# Side-chain replacements in a nanobody against CopZ

The target is the copper chaperone CopZ from Chitinophagaceae.

Target sequence: MELITFKTNINNASALQRVTPLLNATIGSTNWQLDIAGAENTLKVYAPGIVNETQVLDAIHKAGFMAVNIEDFYAIY

Starting nanobody, numbered sequentially along the chain: QLQLVESGGGLVQAGGSMRLSCAASRNVRYWTMGWHRQAPGKQRELVAKISVYGTNYADSVKGRFTISRDNTKNTVYLQMNSLKVEDTAVYYCAASPPFSEGYYWGQGTQVTVSS

Co-folded model of the target and the binder:
Amino acid sequence: MELITFKTNINNASALQRVTPLLNATIGSTNWQLDIAGAENTLKVYAPGIVNETQVLDAIHKAGFMAVNIEDFYAIY
Amino acid sequence: QLQLVESGGGLVQAGGSMRLSCAASRNVRYWTMGWHRQAPGKQRELVAKISVYGTNYADSVKGRFTISRDNTKNTVYLQMNSLKVEDTAVYYCAASPPFSEGYYWGQGTQVTVSS
């Protein structure tokens, strides 16, 4: 089981509703959680094998949103 | 950690052409990528950038330089034509993740244009 966390701009319930079918198709409905209640708007992806980050990023972009692996975002500091 | 490796620099005669490459060690598909340069005794300046919104160039290179990217290779290119001695500098690849104003930087590659 791998965990990968993405920072996103998915920040409200309508946005979550729009992205959900694409994430379900890409990752599986039980393999992700998106937190829009906090300030971070984080997507956590749990996969029984290797997570295809490109497919996750492409799905989010196709829904009209953006994401970045949180490790890549914070490594600047 | 993201690493950026520039290649393609070297010595070229004025009027010549050169292509720089920058390979990223991680997926940068939707990031803003760019080239900056620093000549001796000068501050680092933006040369070109490419994002999901398009491209942007410094006035001094418009019409001569072209930035492009190949997302299947996580690589960004700078095609430099009609090179002038004033283009002599260390060229740095830069990458900015979404939601950030910060940059990852490569180590730089020297471009020397001789008359």
């Amino acid at each position: 089981m791998e965990l990968i966390t993405f920072k996103t701009n998915i920040n409200n319930a309508s946005a979550l509703q729009r992205v959900t079918p694409l994430l379900n198709a890409t990752i599986g409905s039980t393999n992700w959680q998106l937190d829009i209640a906090g300030a971070e708007n984080t997507l956590k992806v749990y996969a029984p094998g290797i997570v295809n980050e490109t497919q996750v990023l492409d799905a989010i972009h196709k829904a009209g949103f953006m994401a970045v692996n949180i490790e890549d975002f914070y490594a600047i500091y | 950690q993201l690493q950026l490796v520039e290649s393609g620099g070297g010595l070229v005669q004025a009027g010549g052409s050169m292509r720089l490459s920058c390979a990223a060690s991680r997926n940068v598909r939707y990031w803003t990528m760019g080239w900056h340069r620093q000549a001796p005794g000068k501050q680092r300046e933006l040369v070109a950038k490419i994002s999901v919104y398009g491209t942007n160039y410094a006035d001094s290179v418009k019409g001569r330089f072209t930035i492009s990217r190949d997302n299947t290779k996580n690589t960004v290119y700078l095609q430099m034509n009609s090179l002038k001695v004033e283009d002599t500098a260390v060229y740095y690849c830069a990458a900015s993740p979404p939601f950030s104003e910060g940059y990852y930087w490569g180590q730089g590659t020297q471009v020397t244009v001789s008359s």

All structures and binding outcomes here come from prediction, not from experiment.

## Candidate 1: S100T

Variant S100T is predicted to bind about as well as the starting design. In the binder's CDR3, S100 rests against target F73, and threonine keeps that contact while also reaching I76. The extra methyl group brings no evident benefit, so the starting design remains the current lead.

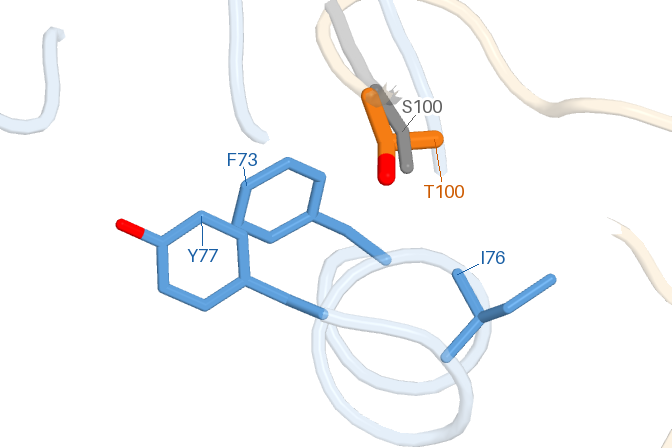
S100T, with the old side chain in gray, the new one in orange, and target F73, I76 and Y77 in blue. Each close-up shows one of several predicted models, with close polar atoms joined by dashes; the text goes by what most predictions agree on, which may be fewer bonds.

## Candidate 2: G102L

The replacement G102L tightens the binder's predicted grip. This CDR3 glycine only grazes target I76, whereas leucine lies against both I76 and Y77, plausibly burying more nonpolar surface. Nearby, binder Y104 gains a hydrogen bond to the I76 backbone, and binder P97 loses touch with I76. G102L is carried forward into the current lead.

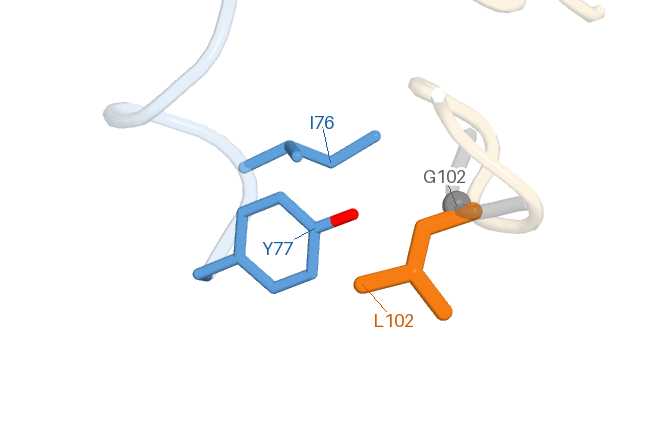
G102L beside target I76 and Y77.

## Candidate 3: P98W

Predicted affinity with P98W falls far below that of the current lead. The CDR3 proline sits on target M66 and V68, and tryptophan spreads further, onto T8, N9 and A67. But binder F99 loses T8 and N9, and binder P97 loses target F73. The indole seems to gain its surface at its neighbours' expense.

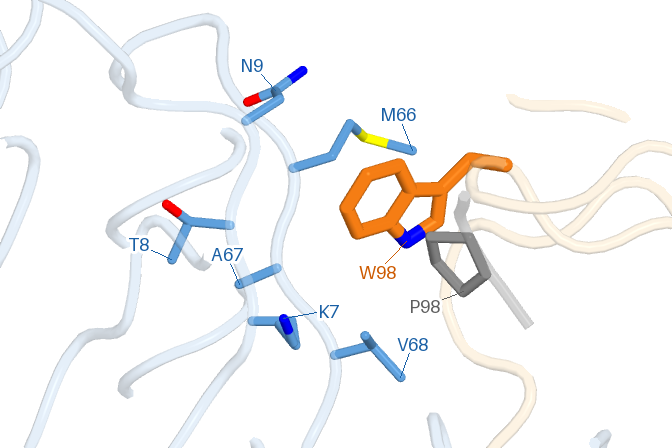
P98W with target K7, T8, N9, M66, A67 and V68.

## Candidate 4: Y103L

Binding with Y103L is predicted to worsen. This CDR3 tyrosine only brushes target I76, and leucine makes no lasting contact with the target. So marginal a contact hardly explains the decline, though the ring may help support the loop. Tyrosine stays.

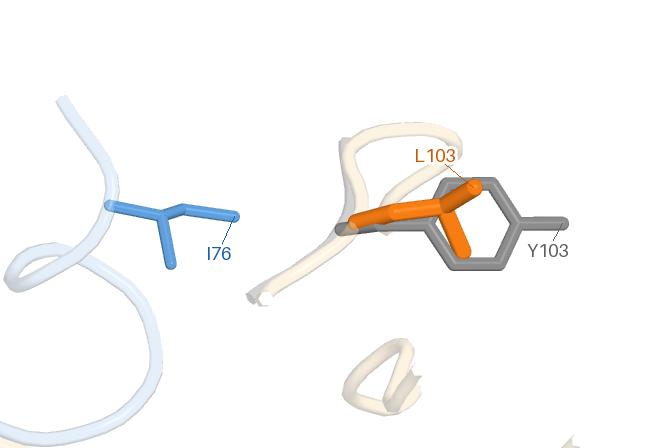
Y103L near target I76.

## Candidate 5: E101W

For the E101W variant, computed binding strength shrinks. The CDR3 glutamate lies at the fringe of target Y77, and tryptophan finds no stable partner on the target. The contacts leave the loss unexplained, but the large ring evidently adds no interface, and the replacement is dropped.

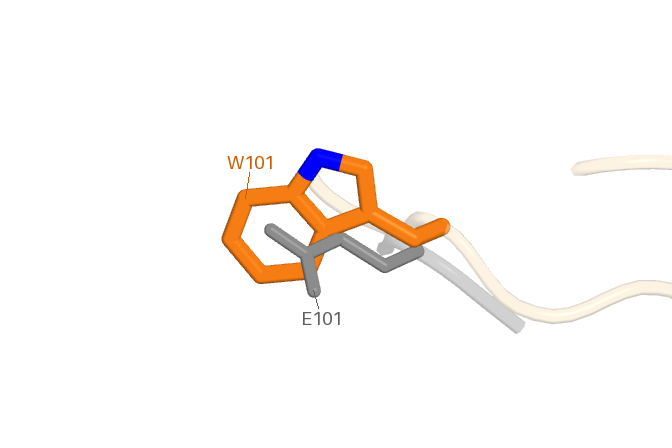
E101W, with no target residue close enough to be drawn.

## Candidate 6: Y30N

Variant Y30N is modelled as a weaker binder than the current lead. In CDR1, Y30 lies along target helix residues L57, D58 and H61, reaches M66, and hydrogen-bonds to D58. Asparagine retains only M66, apparently being too short to cover the helix. Elsewhere, binder P97 regains target I76, while binder R29 loses target T54 and binder Y104 loses its bond to I76.

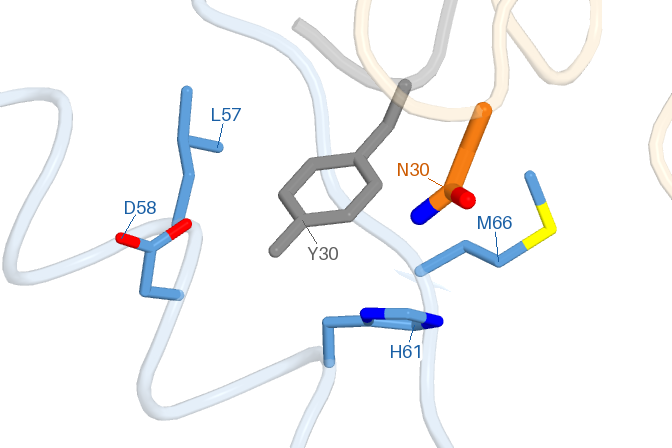
Y30N against target L57, D58, H61 and M66.

## Candidate 7: P98V

The replacement P98V leaves the predicted grip about as it was. Valine meets target M66 and V68 just as proline does, suggesting that a compact nonpolar side chain is enough here and that the proline ring is dispensable. With nothing gained, the current lead keeps P98.

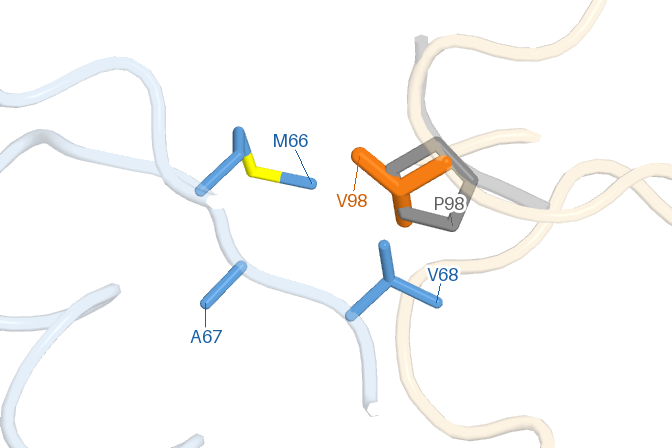
P98V beside target M66, A67 and V68.

## Candidate 8: R26Y

Computed affinity drops steeply with R26Y. In CDR1, R26 forms salt bridges with target E53 and D72, whereas tyrosine merely leans against D72. A neutral ring cannot balance these carboxylates, which probably accounts for the loss. Arginine stays.

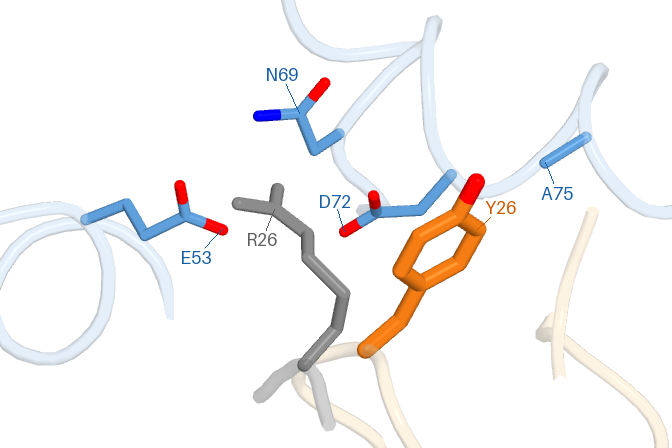
R26Y among target E53, N69, D72 and A75.

## Candidate 9: P98M

Binding with P98M worsens in the prediction. Methionine touches the same target residues as proline, M66 and V68, so the contacts alone give no explanation. Since valine is tolerated and tryptophan is very costly, the likeliest reading is that this position disfavors longer or bulkier side chains.

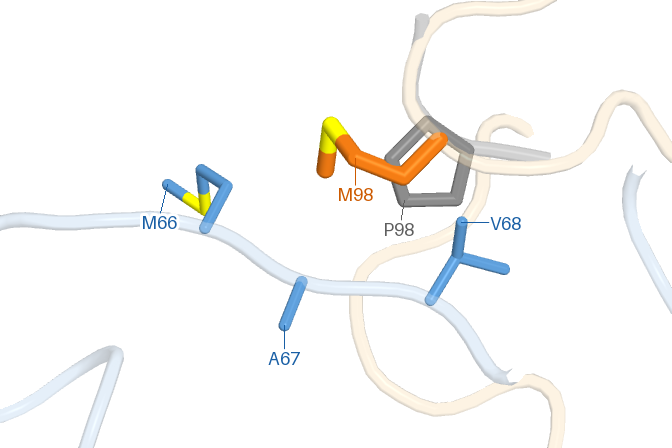
P98M next to target M66, A67 and V68.

## Candidate 10: F99E

For the F99E variant, predicted binding strength shrinks drastically. In the current lead, this CDR3 phenylalanine nestles among target K7, T8, N9, M66, A67, V68 and F73. With glutamate, the complex cannot be modelled reliably, so there are no new contacts to interpret. Putting a charge in place of a well-enclosed ring presumably removes a central anchor.

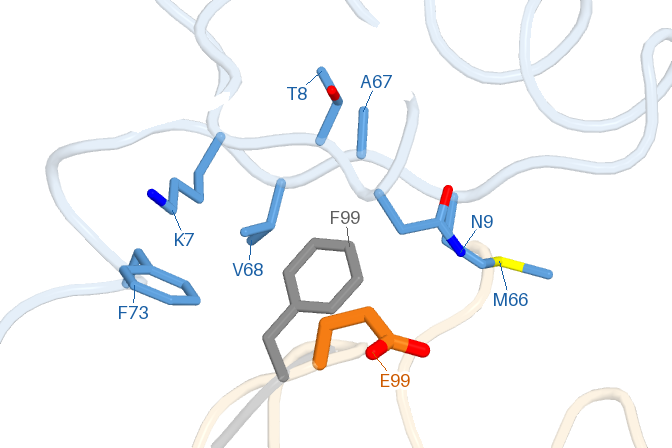
F99E with target K7, T8, N9, M66, A67, V68 and F73.

## Candidate 11: R26K

Variant R26K is predicted to be a poorer binder than the current lead. Lysine preserves the salt bridge to target D72 but loses the one to E53, and renewed contact between binder P97 and target I76 does not compensate. Positive charge alone seems insufficient; arginine's reach and broad guanidinium group probably matter too.

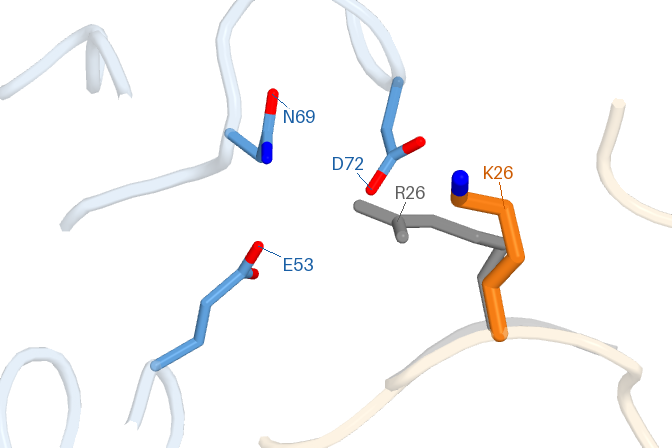
R26K near target E53, N69 and D72.

## Candidate 12: Y104L

The replacement Y104L tightens the modelled grip. This CDR3 tyrosine rests on target I76 and hydrogen-bonds to the backbone of D72 and I76, while leucine only skims I76. Binder P97 gains contact with I76 as binder L102 loses it. These changes do not readily explain an improvement, although the loop may settle more comfortably. The current lead becomes G102L+Y104L.

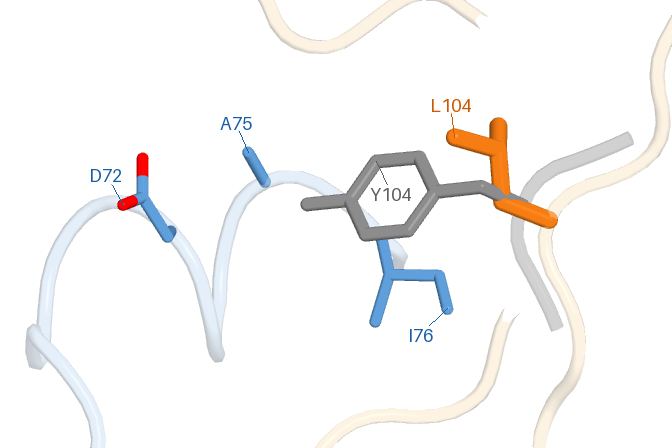
Y104L alongside target D72, A75 and I76.

## Candidate 13: F99W

With F99W, expected affinity is far below that of the current lead. Tryptophan keeps phenylalanine's contacts with target K7 to N9 and M66 to V68, but loses F73. Binder Y30 also loses target M66, and binder S100 its hydrogen bond to target Y77. Binder P97 and L102 pick up target V68 and I76, respectively, yet the larger ring appears to upset the overall fit.

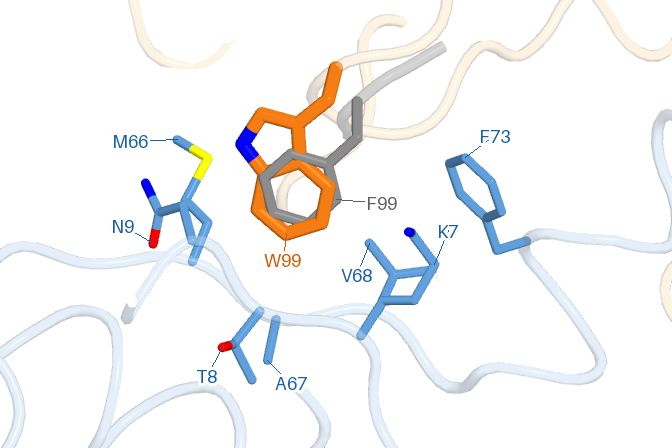
F99W amid target K7, T8, N9, M66, A67, V68 and F73.

## Candidate 14: R26Q

Binding with R26Q is expected to weaken. In the current lead, R26 lies against target D72 and forms a salt bridge with it. Glutamine reduces this to a hydrogen bond, and binder N27 loses its hydrogen bond to target T54. A neutral amide appears to be an incomplete substitute for the charged group, so arginine is kept.

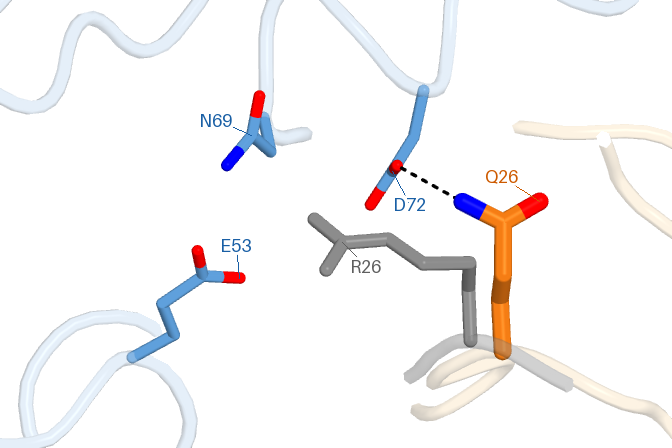
R26Q with target E53, N69 and D72.

## Candidate 15: Y30A

For the Y30A variant, modelled binding strength falls sharply. Alanine touches only target H61, giving up L57, M66 and D58, including the hydrogen bond. Binder N27 and L102 gain target L57 and I76, respectively, while binder R29 loses target T54. As with asparagine, a small side chain seems unable to replace tyrosine's broad coverage of the helix.

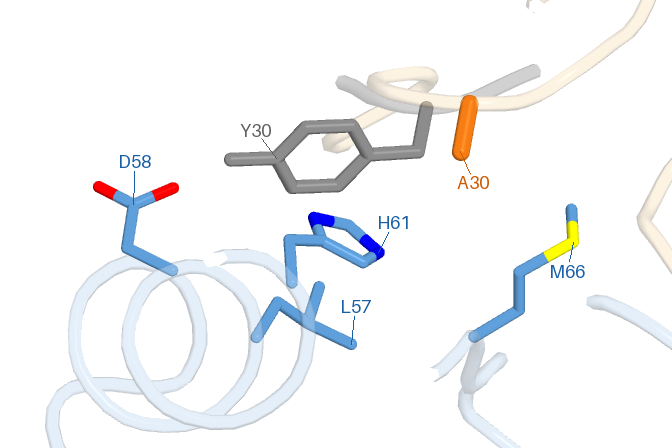
Y30A facing target L57, D58, H61 and M66.

## Candidate 16: R29T

Variant R29T is predicted to be an improved binder. This CDR1 arginine contacts target T54 and forms a salt bridge with D58, whereas threonine has no persistent target contact. Binder N27, however, now settles against target L57. That may contribute, as may no longer having to immobilize a long side chain, but the contacts do not settle the cause. The current lead becomes R29T+G102L+Y104L.

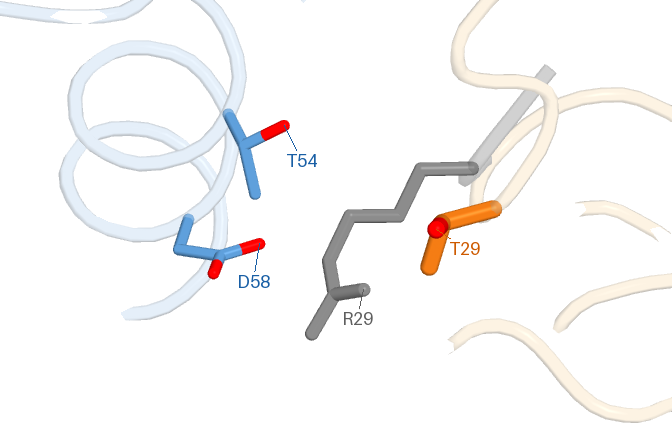
R29T near target T54 and D58.

## Candidate 17: L102P

The replacement L102P greatly loosens the predicted grip. In the current lead, L102 lies against target I76 and Y77, and proline keeps only Y77. Proline also restricts the backbone and removes its amide hydrogen, so it may distort CDR3 in a way that neither glycine nor leucine does. Leucine stays.

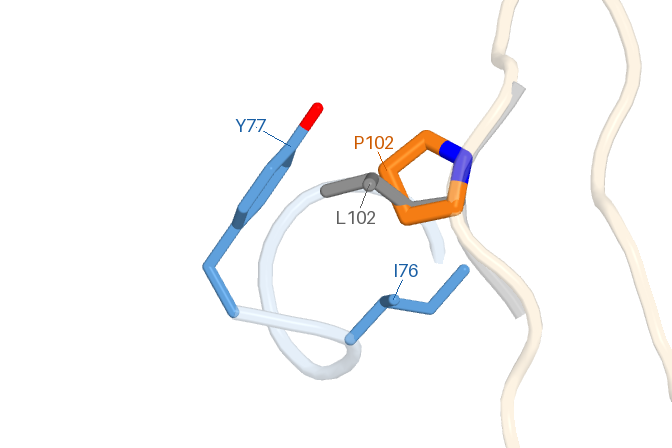
L102P beside target I76 and Y77.

## Candidate 18: F99L

Predicted affinity with F99L declines from that of the current lead. Leucine holds on to target K7, T8, N9 and M66 but no longer reaches A67 or V68. Binder N27 also loses target L57, and binder Y30 loses target M66. Leucine is suitably nonpolar but seems to underfill the site, so phenylalanine is retained.

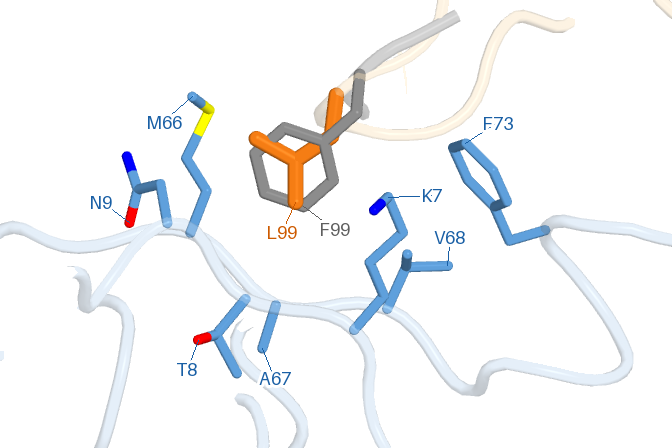
F99L among target K7, T8, N9, M66, A67, V68 and F73.

## The final design and what CopZ wants

The best design is R29T+G102L+Y104L, which is predicted to bind far better than the starting nanobody and has a confidently modelled interface.

Final sequence: QLQLVESGGGLVQAGGSMRLSCAASRNVTYWTMGWHRQAPGKQRELVAKISVYGTNYADSVKGRFTISRDNTKNTVYLQMNSLKVEDTAVYYCAASPPFSELYLWGQGTQVTVSS

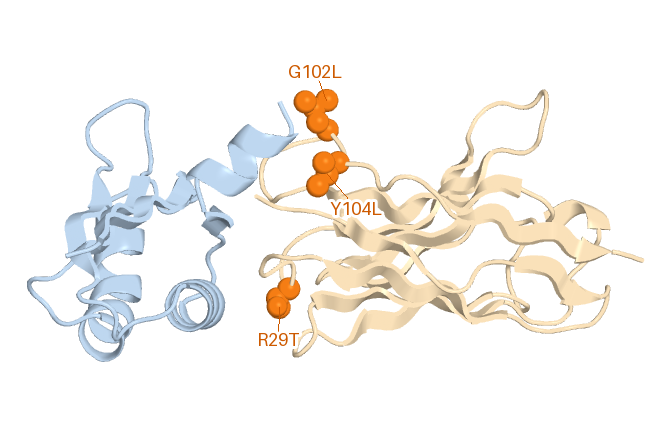
The final complex, with the target in pale blue, the binder in pale orange, and side chains that differ from the start as orange spheres.

The predictions favor an interface carried by binder R26, Y30 and F99. Position 26 wants arginine facing target E53 and D72; lysine and glutamine fall short, and tyrosine far more so. Position 30 wants tyrosine's ring along the target helix, with a hydrogen bond to D58. Position 99 wants phenylalanine against target K7 to N9 and M66 to V68, where leucine appears too small, tryptophan too large and glutamate too polar.

Around these anchors, the models prefer a compact proline or valine at binder position 98, and leucine at 102 beside target I76 and Y77. They also favor threonine at 29 and leucine at 104, even though these give up a salt bridge and hydrogen bonds, so a visible polar contact is not always worth keeping. They argue against bulk at 98, small side chains at 30, proline at 102, and the assumption that peripheral binder residues such as E101 and Y103 can be replaced freely.